Engineer: A phenylalanine on a strand, with charged side chains nearby, marks this site on a bacterial ACT domain-containing protein.

The target is: MAKQLNIFIENRPGRLKSITGILSEAGLNIHAFTIQDRGDFGLIKLIVDKPKEAYLALADRGFACALKDIVAISIDDRPGNLLKLTTLLYDHQINVIDAYGFVIEPSKRGICCLEVENLKNHPNIDQLIQQEGFTILEDEKLYEI

The starting minibinder, 63 residues long, is: NKKKKRKKKLKKFIKFVAEEFGFDPEAVTVDEDEVIIELKSDLDEEDAEQVLRIIKQFVKQNQ

In silico complex, binder last:
Amino acid sequence: MAKQLNIFIENRPGRLKSITGILSEAGLNIHAFTIQDRGDFGLIKLIVDKPKEAYLALADRGFACALKDIVAISIDDRPGNLLKLTTLLYDHQINVIDAYGFVIEPSKRGICCLEVENLKNHPNIDQLIQQEGFTILEDEKLYEI
Amino acid sequence: NKKKKRKKKLKKFIKFVAEEFGFDPEAVTVDEDEVIIELKSDLDEEDAEQVLRIIKQFVKQNQ
């Protein structure tokens, strides 16, 4: 499993500057991020090269953070590969509650990060995905991208 | 007043955290001084520890 860093913030100016500054001081790279607005509050979801170090650096500076298990999948950047993945998930009744993707090498490779509902109830999910020819990115490989 | 406004804000934040972790926001008990007393949920130990830390950090930031 890969780790996603979730940061629970109040919506006010400067939040991203503070977070990126702290991670920069710690020598940590952000590979991907999303921001979800919840009115008075926001949720920042990060993929970073050293998730535990990033967690500690932000928590030491007063940010409310959590580490969450996600499924990270290397997908060839070609038509139909996402349909193949979503078909696999449907066939095994695996519900995805959040997802985001990004391209690493245009027309070659992308990464799909999945937040799976009740992930602990799917102990074989990595094997199922790998058996269909997808590559699961674990901590070390994901953080080297 | 300021104390009533902070309690309302904390209640909203607990609801926000509860939605992300998948527990009932009423599962969190907070005393009159905004100290979190307990979390009564089916979360695993790691998630429960993170929830408590997140809420405690929010309270600390708003003192």

How do they meet?

Analyst: Two binder helices lie against that phenylalanine, target F8. Helix 1 also reaches target R38 and F41, while helix 2 follows target G62 to L67. All structures and binding changes here are computed predictions, not laboratory measurements. Each mutant is built on and compared with the reference, the best design so far.

Engineer: What do the binder substitutions I54W/N62H do?

Analyst: In helix 2, I54 rests on target F8, A64 and C65, and N62 grazes target E10. The mutant ranks far lower. No reliable pose emerges, so crowding by tryptophan is only a guess.

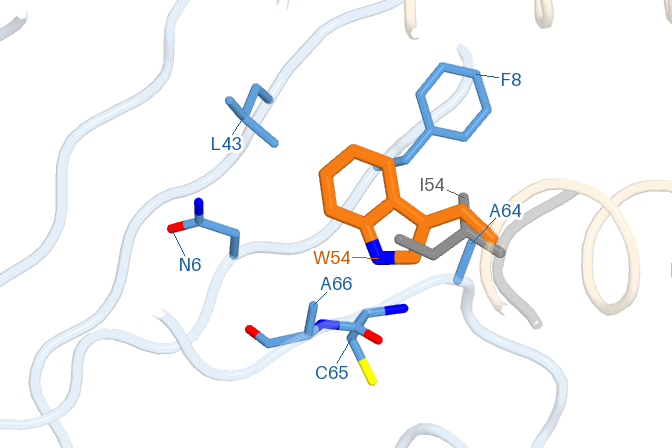
I54W near target F8, A64 and C65, with the old side chain gray, the new one orange and target residues blue. Dashes in these pictures mark polar contacts in a single prediction; the text counts only contacts that most of the models share.

Engineer: And K5R/E20D, in helix 1?

Analyst: K5 has no steady contact, while E20 lies against target F8 and L43. The predicted effect is positive, and this becomes the reference. R5 stays free. D20 keeps those contacts and adds hydrogen bonds to target N6 and K68, plus a salt bridge to K68. The shorter acid may fit these partners better despite nearby target E115, though neither substitution is tested alone.

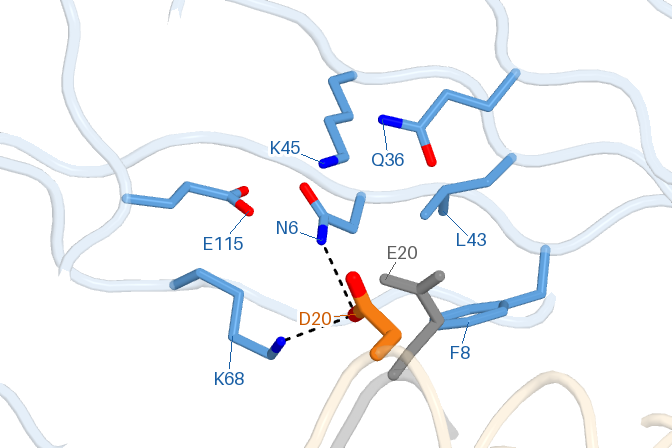
E20D among target N6, F8, L43, K68 and E115.

Engineer: What about F13I/F21L?

Analyst: Both helix 1 rings touch target F8; F13 also meets target F41, and F21 target A66 and K68. This ranks far lower, with no dependable pose. Losing both rings may remove too much packing.

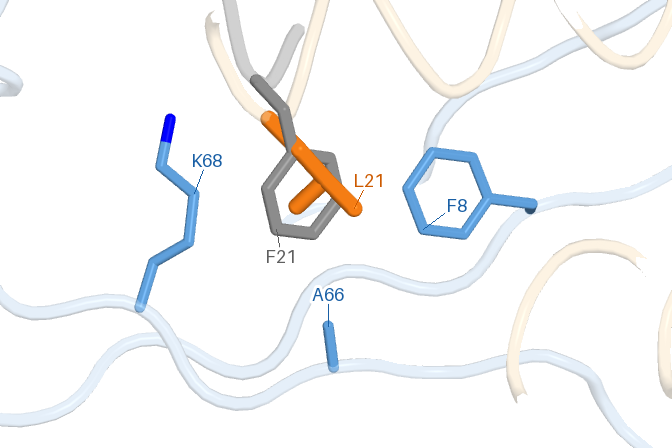
F21L beside target F8, A66 and K68.

Engineer: And F16N/F21L?

Analyst: F16, in helix 1, spans target F8, R38 and F41 to L43, and F21 sits as before. The predicted effect is strongly negative. N16 hydrogen-bonds to target R38 and G42 but leaves F8, while L21 keeps only F8. The polar bonds probably cannot replace the lost nonpolar cover.

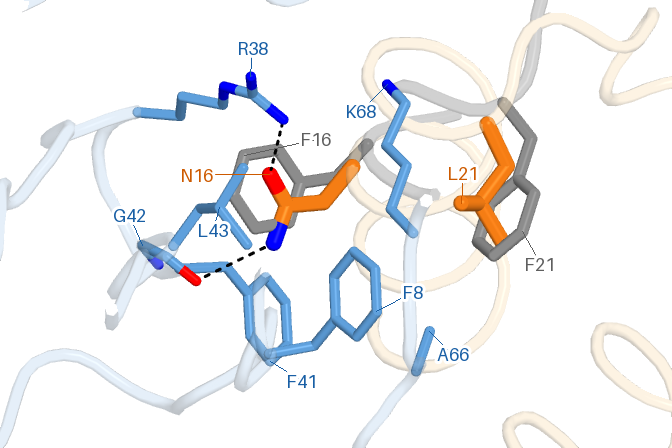
F16N/F21L with target F8, R38, F41 and K68.

Engineer: How does F21Q/Q61L fare?

Analyst: F21 covers target F8, A66 and K68, and Q61 in helix 2 hydrogen-bonds to the target G62 backbone. It ranks much lower. Q21 only brushes target F8, and L61 touches G62 without that bond. Either loss could matter.

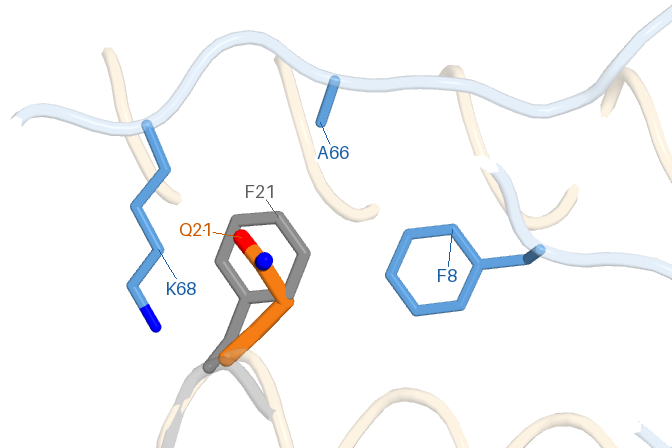
F21Q near target F8, A66 and K68.

Engineer: What about D20M/F58V?

Analyst: D20 bonds to target N6 and K68, and F58 in helix 2 leans on target E10 and F41. The predicted effect is strongly negative. No trustworthy pose results, but methionine cannot form the salt bridge and valine has less reach, which may explain it.

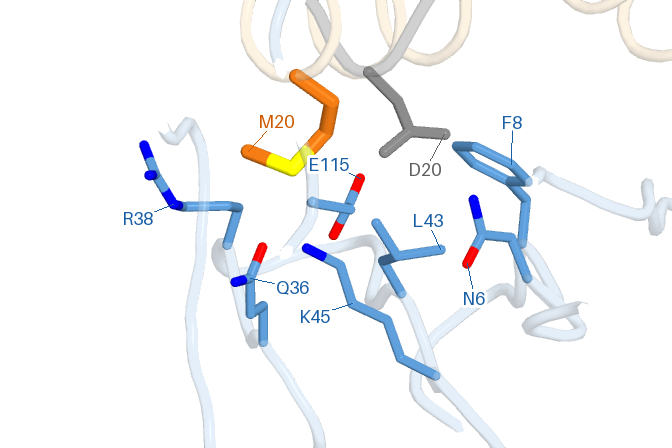
D20M among target N6, F8, L43 and E115.

Engineer: And F13N/Q50H?

Analyst: F13 touches target F8 and F41, while Q50 in helix 2 meets target A66 and bonds to the L67 backbone. The mutant ranks far lower. Without a reliable pose, the cause stays open.

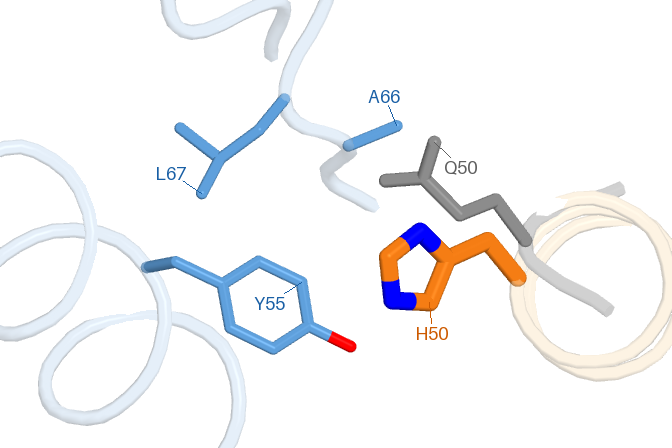
Q50H beside target Y55, A66 and L67.

Engineer: What does I54V/F58I do?

Analyst: I54 contacts target F8, A64 and C65, and F58 target E10 and F41. It ranks lower. V54 loses target C65 and I58 merely skims A64, suggesting thinner packing under helix 2.

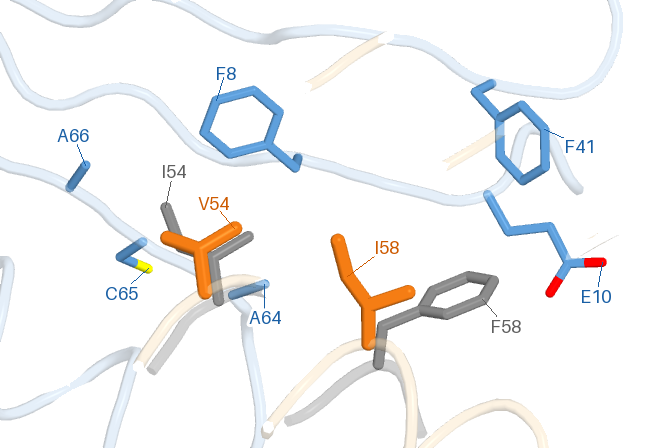
I54V/F58I with target F8, E10, F41 and A64.

Engineer: And E19T/Q57H?

Analyst: E19 in helix 1 forms a salt bridge with target R38. Q57 in helix 2 touches target A64 and bonds to the G62 backbone. The predicted effect is negative. T19 hardly reaches target R38 and H57 keeps only A64, so the missing polar links are plausible causes.

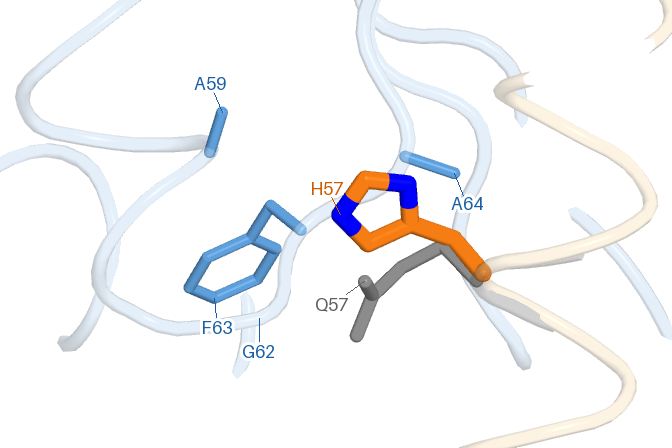
Q57H near target G62 and A64.

Engineer: What about D44N/Q57H?

Analyst: D44, in a binder loop, grazes target K120, and Q57 sits as before. This too ranks lower. N44 has no stable partner, while H57 keeps the backbone bond and adds target F63. The contacts do not clearly explain the drop.

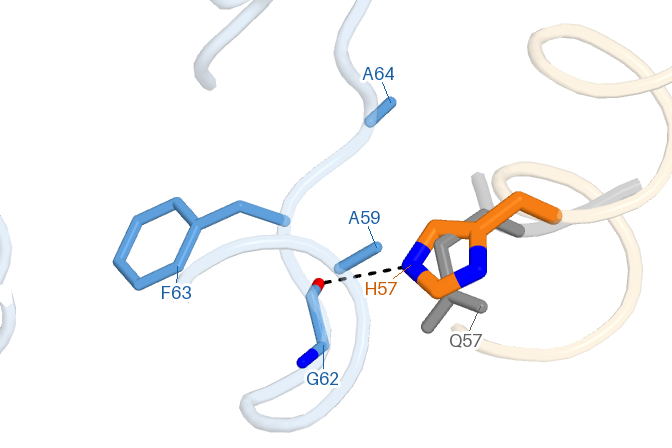
Q57H beside target A59, G62, F63 and A64.

Engineer: And F13L/E46R?

Analyst: F13 lies on target F8 and F41, and E46 in helix 2 brushes target K3. The predicted effect is strongly negative. L13 keeps only target F41, while R46 pairs with target D69 but sits near the positive K3. Repulsion or altered packing could contribute.

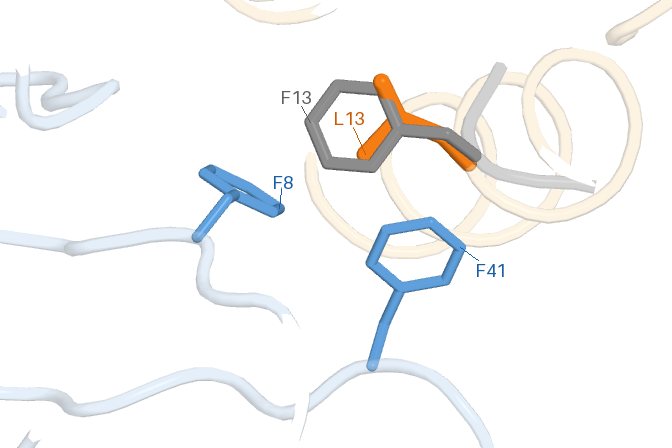
F13L with target F8 and F41.

Engineer: How about V17I/R53M?

Analyst: V17 in helix 1 touches target F8, and R53 in helix 2 hydrogen-bonds to target Y55. The ranking is about unchanged, so the reference stays. I17 still meets target F8 and M53 has no steady contact, suggesting the Y55 bond is dispensable.

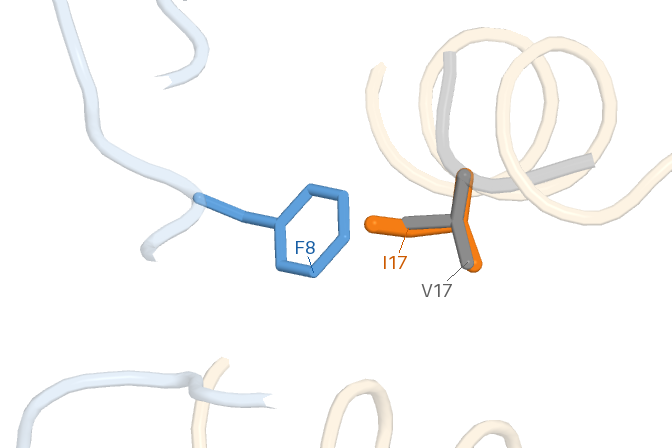
V17I beside target F8.

Engineer: And F13Y/E19H?

Analyst: F13 contacts target F8 and F41, and E19 pairs with target R38. The predicted effect is roughly neutral, and neither is kept. Y13 retains only target F41, while H19 hydrogen-bonds to target R38, perhaps standing in for the salt bridge.

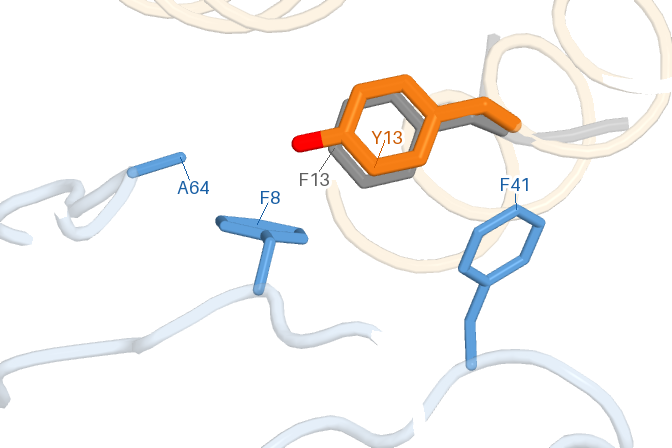
F13Y near target F8, F41 and A64.

Engineer: What does F16L/I54V do?

Analyst: F16 spans target F8, R38 and F41 to L43, and I54 covers target F8, A64 and C65. The mutant ranks higher and becomes the reference. L16 gives up only target L43, and V54 keeps its partners. Binder K9 and K12 gain target F41, and binder D44 forms a salt bridge with target K120. Smaller nonpolar side chains may let the helices settle better, though their shares cannot be separated.

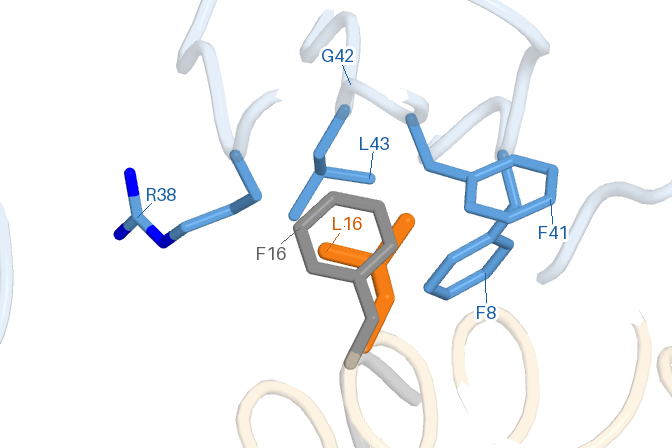
F16L among target F8, R38, F41, G42 and L43.

Engineer: And V54I/Q57H?

Analyst: V54 touches target F8, A64 and C65, and Q57 now bonds to the backbones of target A59 and G62. The predicted effect is negative. I54 has the same partners, while H57 loses the A59 bond. Every mutant with H57 ranks lower, hinting that glutamine fits better, but it never changes alone.

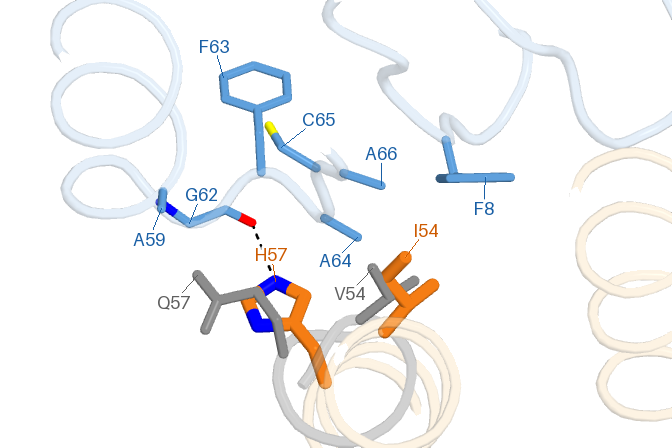
V54I/Q57H with target F8, A59, G62 and A64.

Engineer: What about V17M/D44W?

Analyst: V17 meets target F8, and D44 pairs with target K120. It ranks far lower. M17 still reaches target F8, but binder F21 loses it. W44 lies against target K120 and bonds to N121, without the salt bridge. Crowding or the lost charge may be responsible.

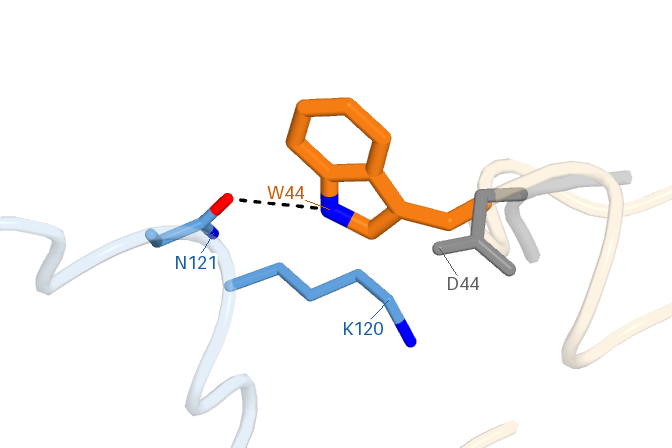
D44W beside target K120 and N121.

Engineer: And K4E/F13Q?

Analyst: K4, in helix 1, has no lasting contact, while F13 touches target F8 and F41. The predicted effect is positive, making this the reference. E4 stays free and Q13 keeps target F41. Binder F58 gains target F8 and A64, while binder F21 leaves F8. Repacking may make up for the missing ring, though the charge change could also contribute.

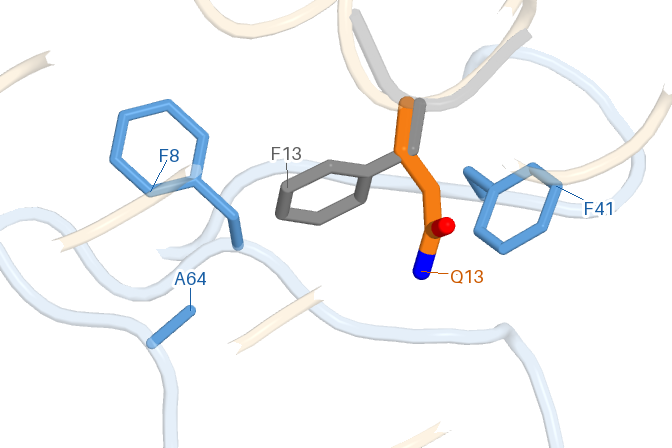
F13Q near target F8, F41 and A64.

Engineer: How does K9I/E19L fare?

Analyst: In helix 1, K9 pairs with target E10 and touches F41, while E19 pairs with target R38. The mutant ranks much lower. I9 only skims target F41 and L19 rests against target R38. Losing both salt bridges is the likely cost.

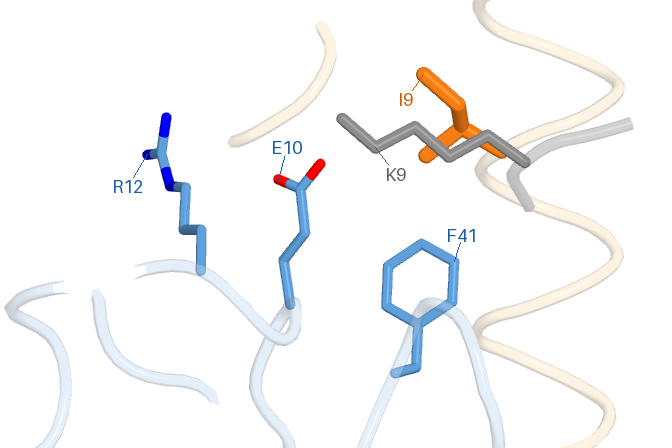
K9I with target E10, R12 and F41.

Engineer: And V54I/Q61I?

Analyst: V54 now touches only target F8, and Q61 bonds to the target G62 backbone. The predicted effect is strongly negative, with no reliable pose. Added bulk at 54 or the loss of a hydrogen-bonding side chain at 61 could account for it.

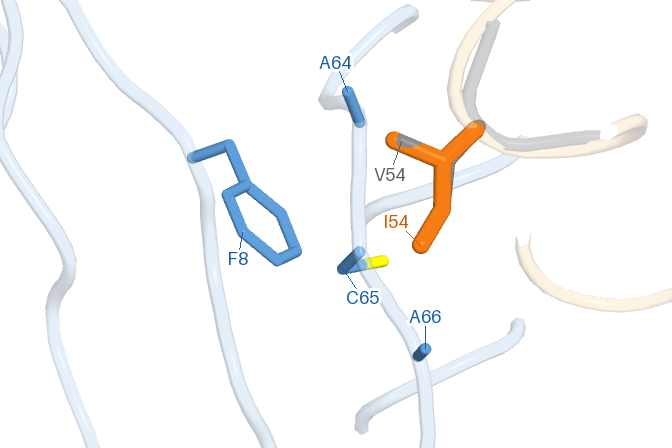
V54I near target F8, A64, C65 and A66.

Engineer: Which design ranks highest overall?

Analyst: The one carrying K4E/K5R/F13Q/F16L/E20D/I54V. It ranks far higher than the start, with a confidently predicted interface.

Its sequence is: NKKERRKKKLKKQIKLVAEDFGFDPEAVTVDEDEVIIELKSDLDEEDAEQVLRVIKQFVKQNQ

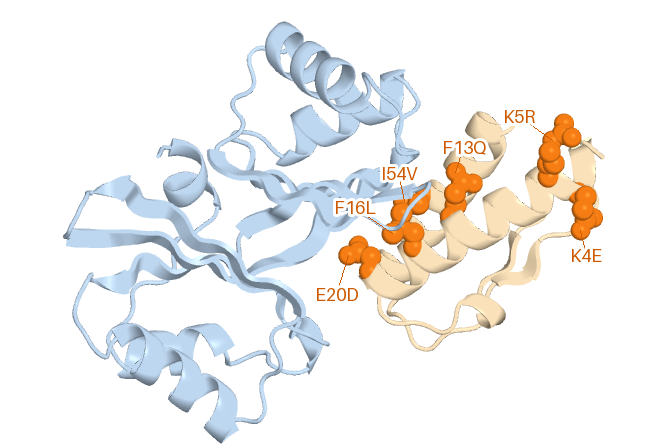
The final complex, target pale blue and binder pale orange, with side chains that differ from the start as orange spheres.

Engineer: What does this target want from a binder?

Analyst: Substitutions come in pairs, so single-position preferences are inferences. The predictions favor modest nonpolar side chains around target F8, namely binder L16, V17 and V54, along with rings at binder F21, against target A66 and K68, and F58, against target F8 and A64. Binder position 13 need not be aromatic: glutamine serves, although mutants with isoleucine, leucine or asparagine there rank far lower.

Around that core they favor matched charges, with binder K9, K12, E19, D20 and D44 facing target E10, D40, R38, K68 and K120, respectively. They also favor binder Q50, Q57 and Q61, whose amides bond to the target backbone at L67 and G62.

In the binder, they disfavor great bulk at 54, polar replacements at 16 or 21, losing the rings at 21 or 58, histidine at 50 or 57, and nonpolar replacements for the salt bridges or for Q61.